# Substitutions in a minibinder against a DUF2383 protein

The target is a DUF2383 domain-containing protein from Xanthomonadales.

Target sequence: MSAFDDAQLLIRMLREGREYYAFACDEIRDPEIASVFALAVRSRRDLLDDLVATRLLFQTSPAHAVRSLAPNLGYEELRHQFDPRHPQVQAVALHERERRVIGLMHDLFENEAEGDHSPRLRAAIKKHYAHFVEVEDCLGRWTSQQHMVV

Starting binder: MTEEERKLEFIKNWLLALVKDLRAERRKSGGSGDGKLSRRQDEYLRETAEDMFKSYDFPPPDEDFFKYLLSQ

Computed backbone of the complex, before any changes:
């Protein structure tokens, strides 16, 4: 998979994830969980802003962008199944998607593609990486809490 | 042609090609032949256009711009 394919997929995951977390954050009553979801919204918004500034959207043809729309990212299903009384039910699925986003960020950070955008891309990823790891760690704790029922 | 006019021309042409490719994908998926985008495709087009204008330091596009794109 090319760096351009990874960048397009990352942008999709950030956009769709931001939409999901913003929706879920507005529905959640537990302030600690809402705080984690708010961080997920802010980190995606801020990284998207920095990626937009790199002009990554224009490094490939529109046909490549349309192909990146084909995968089902699963956020719409999560939104459809959302239960504000039991948001922790989705922790495993959200944790898996967070790991996927972090994996794409890592792959793009290791990108050796030539061009004026590579240092700016790496800087954007480095700037925001820790916030995504924080969200992942919090989601992981919820998954562990679900498994500690005995 | 000024540098700013070149940037706007590039954005316009890129987005016109995107609309063409989204319509082609819609037809393959059994959508209507009238050139309408799905809700998801329309959201993608609009967010992408806003991001492209922002990346080149332009104000966001207005509804007349989207009407133009979709009329082609």
């Amino acid at each position: 998979m090319s760096a351009f394919d990874d960048a397009q997929l990352l942008i999709r995951m950030l956009r769709e994830g931001r939409e999901y977390y913003a929706f879920a954050c507005d529905e959640i009553r537990d302030p600690e969980i809402a705080s984690v979801f708010a961080l997920a919204v802010r980190s995606r918004r801020d990284l998207l802003d920095d990626l937009v500034a790199t002009r990554l959207l224009f490094q490939t043809s529109p046909a490549h962008a349309v192909r990146s729309l084909a995968p089902n990212l699963g956020y719409e299903e999560l939104r459809h199944q959302f239960d504000p009384r039991h948001p922790q039910v989705q922790a495993v699925a959200l944790h898996e998607r967070e790991r996927r986003v972090i994996g794409l960020m890592h792959d793009l950070f290791e990108n050796e593609a030539e061009g004026d955008h590579s240092p700016r891309l790496r800087a954007a990823i480095k700037k925001h990486y820790a916030h995504f790891v924080e969200v992942e760690d919090c989601l992981g704790r919820w998954t562990s809490q679900q498994h500690m029922v005995v | 042609m000024t540098e700013e006019e070149r940037k706007l021309e590039f954005i316009k042409n890129w987005l016109l090609a995107l609309v063409k490719d989204l319509r082609a994908e819609r037809r393959k998926s059994g959508g209507s032949g009238d050139g309408k985008l799905s809700r998801r495709q329309d959201e993608y087009l609009r967010e992408t256009a806003e991001d492209m204008f922002k990346s080149y330091d332009f104000p966001p596009p207005d509804e007349d711009f989207f009407k133009y794109l979709l009329s082609q």

Every structure and binding effect described here is computed, not measured.

## Design 1

Q: How does the starting binder fare with isoleucine in place of Asp51 and glutamine in place of Tyr56?

A: The pair is predicted to weaken binding greatly. In the binder's second helix, Asp51 forms a salt bridge with target Arg15, and Tyr56 rests against target Arg55. Losing the charge, the ring or both may be responsible, but the variant cannot be placed reliably.

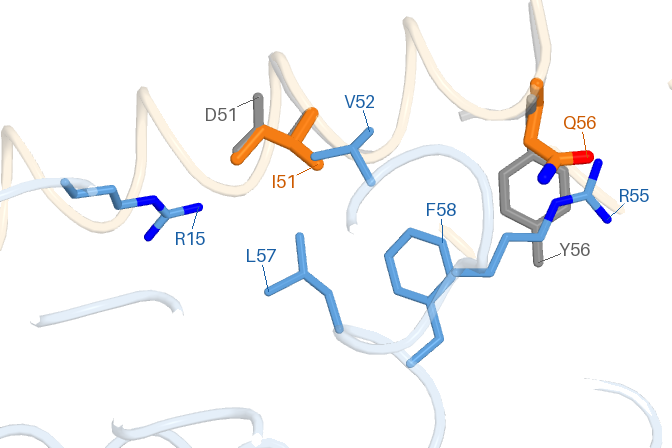
Ile51 and Gln56 overlaid on the earlier pose near target Arg15 and Arg55, with old side chains gray, new ones orange and target residues blue. Only one of the repeated predictions is pictured each time, with dashes for its possible hydrogen bonds; the text goes by what most predictions agree on, which may be fewer bonds.

## Design 2

Q: What follows from serine in place of Asp21, leucine in place of Arg40, aspartate in place of Glu47 and aspartate in place of Met52?

A: This design is far inferior by the score, with no dependable pose. Leucine cannot keep Arg40's salt bridge to target Glu76, and Asp52 puts a charge where methionine meets target Phe58. Either could hurt.

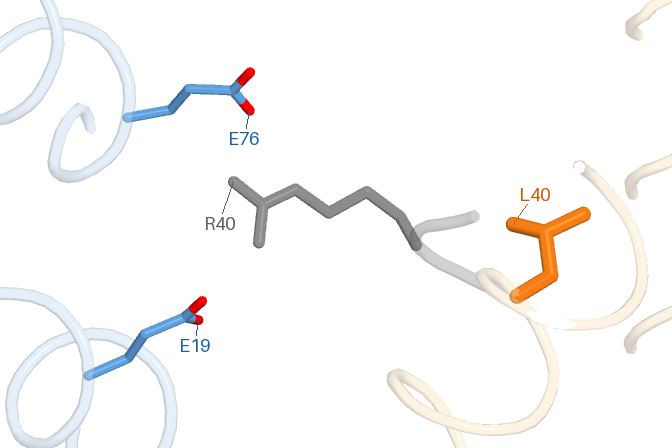
Leucine in place of Arg40, overlaid on the earlier pose near target Glu19 and Glu76.

## Design 3

Q: What about phenylalanine in place of Tyr44 and aspartate in place of Glu47?

A: Together they are predicted to strengthen binding greatly, giving a new running best. Phe44 keeps tyrosine's contacts with target Ala65 and Leu69, a nonpolar patch that may prefer a ring without a hydroxyl. Asp47 loses salt bridges to target Arg15 and Arg18, while binder Ile11 and Met52 gain contacts with target Phe58 and Leu57, respectively. Neither substitution is tested alone.

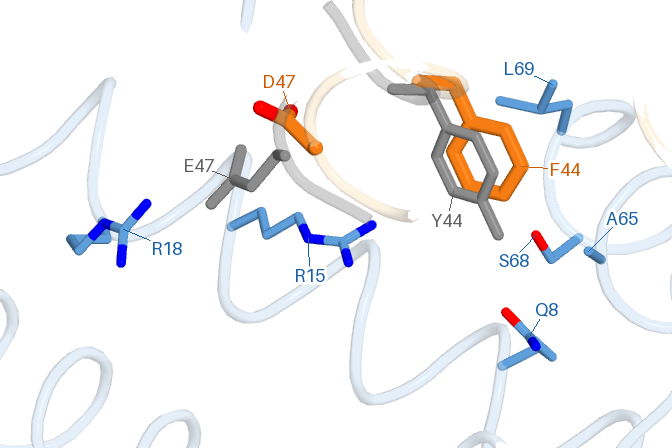
The substitutions to Phe44 and Asp47, with target Arg15, Arg18, Ala65 and Leu69.

## Design 4

Q: How does the running best respond to isoleucine in place of Glu25 and tyrosine in place of Phe44?

A: The result is far inferior by the score. Both positions keep their partners, and binder Thr48 regains a hydrogen bond to target Arg15, so contacts do not explain the drop. It fits a preference for Phe44, though Ile25 may contribute.

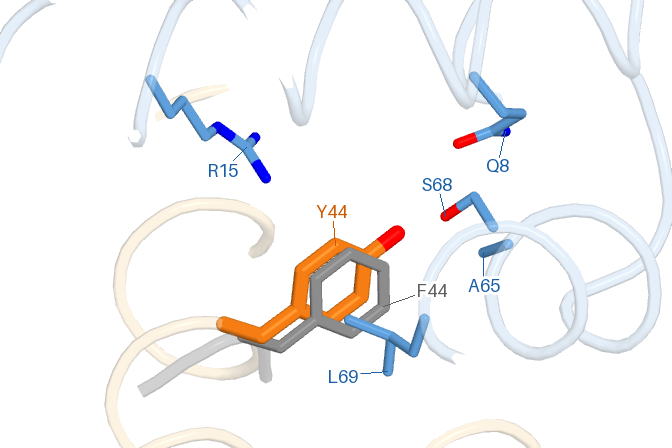
Tyrosine in place of Phe44, with target Arg15, Ala65 and Leu69.

## Design 5

Q: What is the effect of histidine in place of Asp21 and aspartate in place of Gly33?

A: Predicted binding is essentially unchanged, and neither is kept. In the binder's first helix, His21 settles against target Pro62 and Ala63, which aspartate only grazes. Binder position 33 lies in a loop and makes no lasting contact either way.

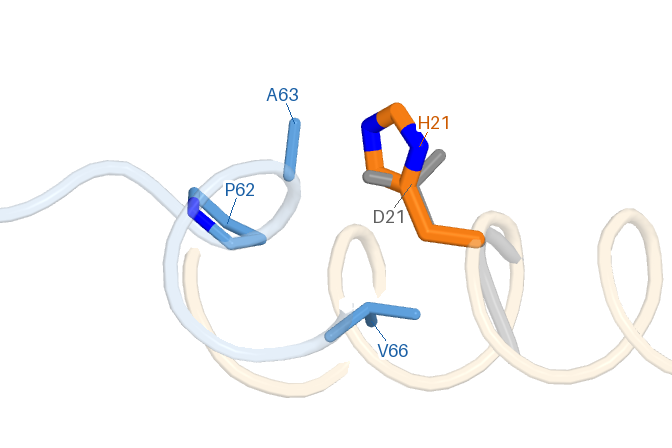
Histidine in place of Asp21, with target Pro62, Ala63 and Val66.

## Design 6

Q: And with leucine in place of Asp21 and proline in place of Tyr56?

A: These are predicted to improve binding, and both carry forward. Leu21 covers target Pro62, Ala63 and Val66, a nonpolar surface suited to its hydrocarbon side chain. That probably outweighs the loss of Tyr56's packing against target Arg55 and Phe58.

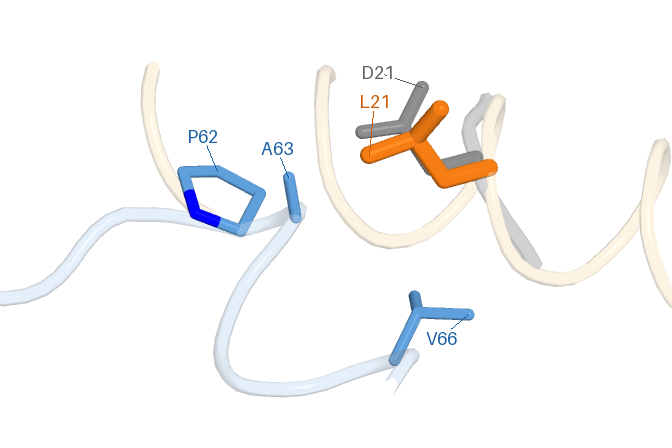
Leucine in place of Asp21, with target Pro62, Ala63 and Val66.

## Design 7

Q: What happens with leucine in place of both Ile11 and Lys54?

A: The combination is predicted to impair binding severely. Leu11 only brushes target Phe58, where isoleucine fits closely, so side-chain branching may matter. Leu54 gains packing on target Val52 but removes a positive charge near target Asp49.

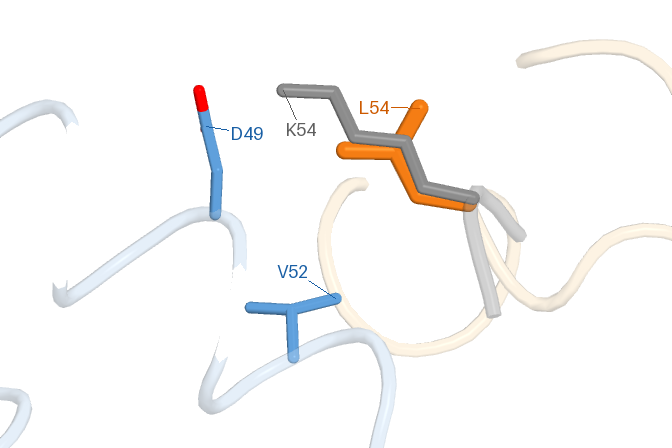
Leucine in place of Lys54, with target Asp49 and Val52.

## Design 8

Q: How does leucine in place of both Glu25 and Lys54 compare with the running best?

A: It is far inferior by the score and yields no trustworthy pose. Both original residues hardly reach the target here, so their contacts explain little. Leu54 is shared with design 7, which casts suspicion on it without isolating it.

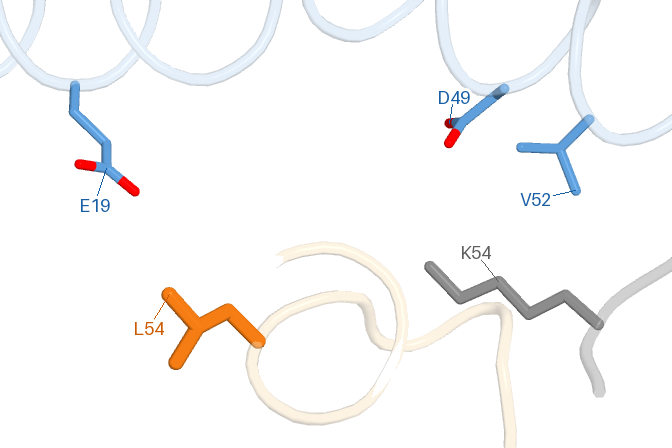
Leucine in place of Lys54, overlaid on the earlier pose near target Asp49 and Val52.

## Design 9

Q: What comes of tyrosine in place of Arg40, lysine in place of Glu43, glutamate in place of Asp47 and tyrosine in place of Pro56?

A: The set is superior by the score and becomes the running best. Arg40 sits near the like charge of target Arg12, whereas Tyr40 hydrogen-bonds to target Arg12 and Glu16. Lys43 forms a salt bridge with target Glu19, where Glu43 has no steady partner. Tyr56 again lies against target Arg55 and Phe58, and Glu47 keeps aspartate's contacts. The gain may be shared.

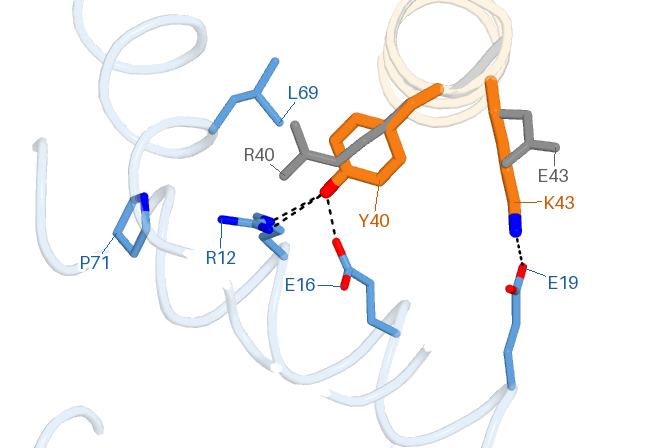
The substitutions to Tyr40 and Lys43, with target Arg12, Glu16 and Glu19.

## Design 10

Q: What do phenylalanine in place of Leu18 and threonine in place of Leu21 do?

A: They are predicted to weaken binding sharply. Phe18 adds contacts with target Ala65 and Val66, but the smaller, more polar Thr21 lets go of target Pro62 and Ala63. Lost coverage, an overly bulky ring or both could be the cause.

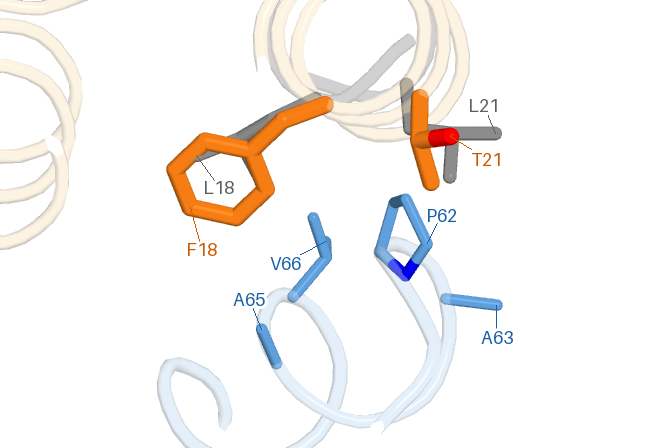
The substitutions to Phe18 and Thr21, with target Pro62, Ala63, Ala65 and Val66.

## Design 11

Q: What about methionine in place of Phe10 and phenylalanine in place of Tyr56?

A: The design is about level by the score, so the running best stands. Met10 still meets target Phe58, and Phe56 still meets target Arg55 and Phe58. Nonpolar bulk seems sufficient, with the tyrosine hydroxyl adding little.

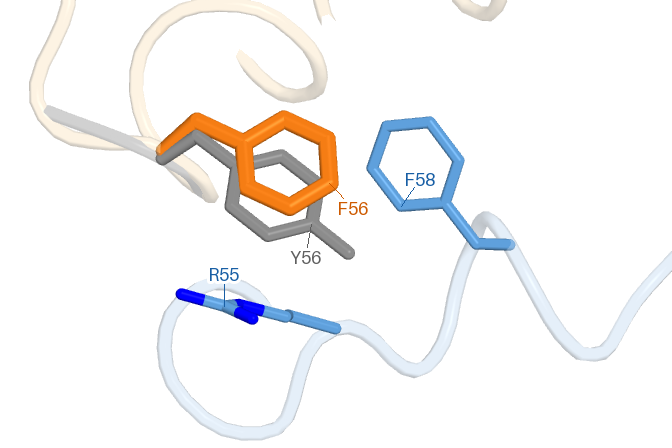
Phenylalanine in place of Tyr56, with target Arg55 and Phe58.

## Design 12

Q: What results from histidine in place of Leu21, aspartate in place of Gly33, arginine in place of Tyr40 and alanine in place of Ser55?

A: These are predicted to impair binding greatly. His21 misses target Val66, Arg40 trades tyrosine's hydrogen bonds for likely repulsion from target Arg12, and Ala55 lacks the hydroxyl that bonds to the backbone of target Val52. Asp33 has no steady contact. The costs cannot be separated.

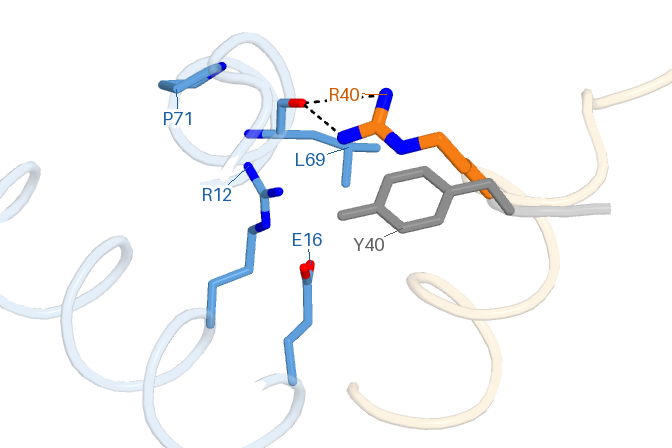
Arginine in place of Tyr40, with target Arg12, Glu16 and Leu69.

## Design 13

Q: How does the binder fare with arginine in place of both Glu47 and Ser55?

A: It is inferior by the score. Arg47 pairs with target Glu19 but approaches the positive target Arg18. The binder's new Arg55 bonds to the backbone of target Ala53 and Thr54 instead of Val52, and binder Tyr56 loses its contact with target Arg55, perhaps through crowding.

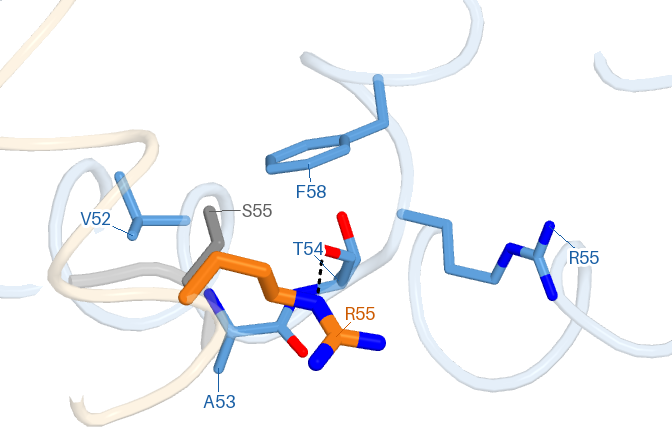
Arginine in place of Ser55, with target Val52, Ala53, Thr54 and Arg55.

## Design 14

Q: What follows from leucine in place of Trp14, tryptophan in place of Ala17, leucine in place of Ser55 and glutamine in place of Tyr56?

A: The set is predicted to weaken binding drastically, and no reliable pose emerges. It removes hydrogen bonds from Trp14 and Ser55 to the target backbone at Thr60 and Val52, along with Tyr56's ring. Trp17 may also crowd target Pro62.

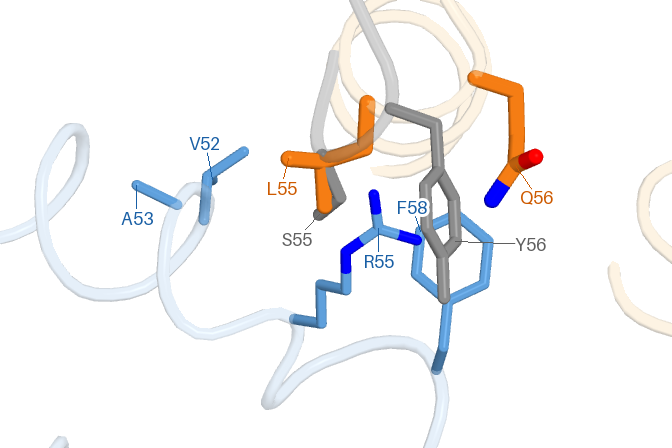
The substitutions to Leu55 and Gln56, overlaid on the earlier pose near target Val52, Arg55 and Phe58.

## Design 15

Q: What happens with glutamate in place of both Ala17 and Tyr40, alanine in place of Leu21 and phenylalanine in place of Tyr56?

A: By the score, this design is far inferior. Ala21 scarcely reaches the patch that leucine covers. Glu40 pairs with target Arg12 but faces the like charge of target Glu16, and Glu17 sets a charge against target Pro62. Phe56, tolerated in design 11, is the least likely cause.

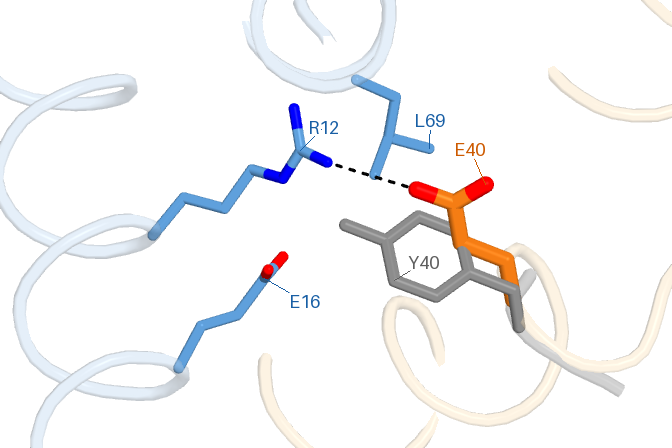
Glutamate in place of Tyr40, with target Arg12, Glu16 and Leu69.

## Design 16

Q: What is the effect of phenylalanine in place of Leu18 and tyrosine in place of Leu22?

A: The pair is predicted to impair binding. Both rings reach target Leu69, but Phe18 leaves target Pro62 and binder Leu21 loses target Val66. The larger side chains may disturb a fit that the leucines achieve together.

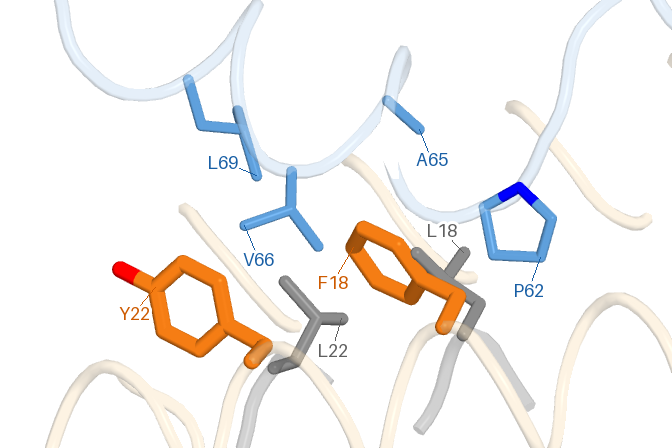
The substitutions to Phe18 and Tyr22, with target Pro62, Ala65, Val66 and Leu69.

## Design 17

Q: What do arginine in place of Trp14 and tyrosine in place of Lys43 do?

A: They are predicted to weaken binding greatly, leaving the pose uncertain. Arginine probably cannot reproduce the broad ring of Trp14 lying along target Thr60, Ser61 and Pro62, and tyrosine cannot form Lys43's salt bridge to target Glu19.

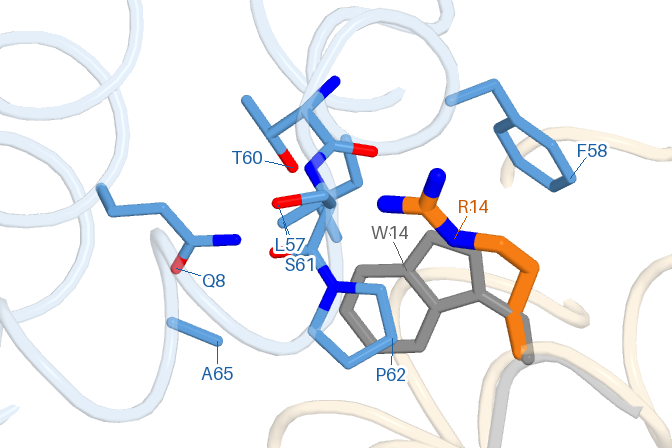
Arginine in place of Trp14, overlaid on the earlier pose near target Thr60, Ser61 and Pro62.

## What this target wants

Design 9 is the overall best, far superior to the start by the score. Its net substitutions are Leu21, Tyr40, Lys43 and Phe44.

Final binder: MTEEERKLEFIKNWLLALVKLLRAERRKSGGSGDGKLSRYQDKFLRETAEDMFKSYDFPPPDEDFFKYLLSQ

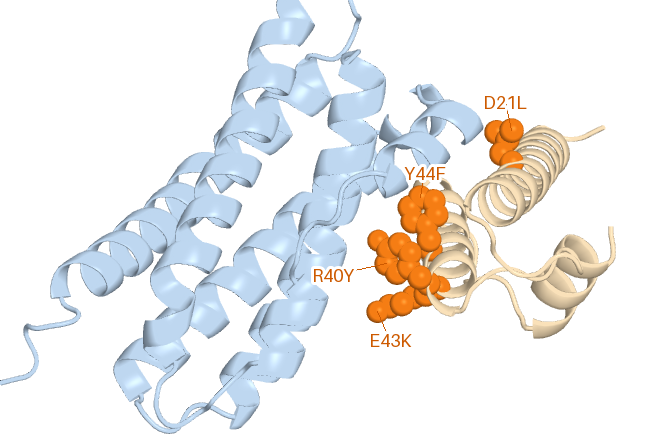
The final complex, with the target pale blue, the binder pale orange and side chains that differ from the start as orange spheres.

On the binder's first helix, the predictions favor nonpolar coverage: phenylalanine or methionine at 10 and isoleucine at 11 against target Phe58, Trp14 along the target's Thr60 loop, and leucines at 18, 21 and 22 over the target patch from Pro62 to Val66.

On the second helix, they favor Phe44 against target Ala65 and Leu69, neutral Tyr40 between the opposite charges of target Arg12 and Glu16, and Lys43, Asp51 and Lys54 paired with target Glu19, Arg15 and Asp49, respectively. A small hydrogen-bonding serine at binder position 55 and an aromatic ring at 56 complete the interface.

The predictions disfavor binders with a charge at 40, a small residue at 21, extra bulk at 18, 22 or 55, leucine at 54, or no tryptophan at 14. Because every design combines substitutions, each single-position preference remains an inference.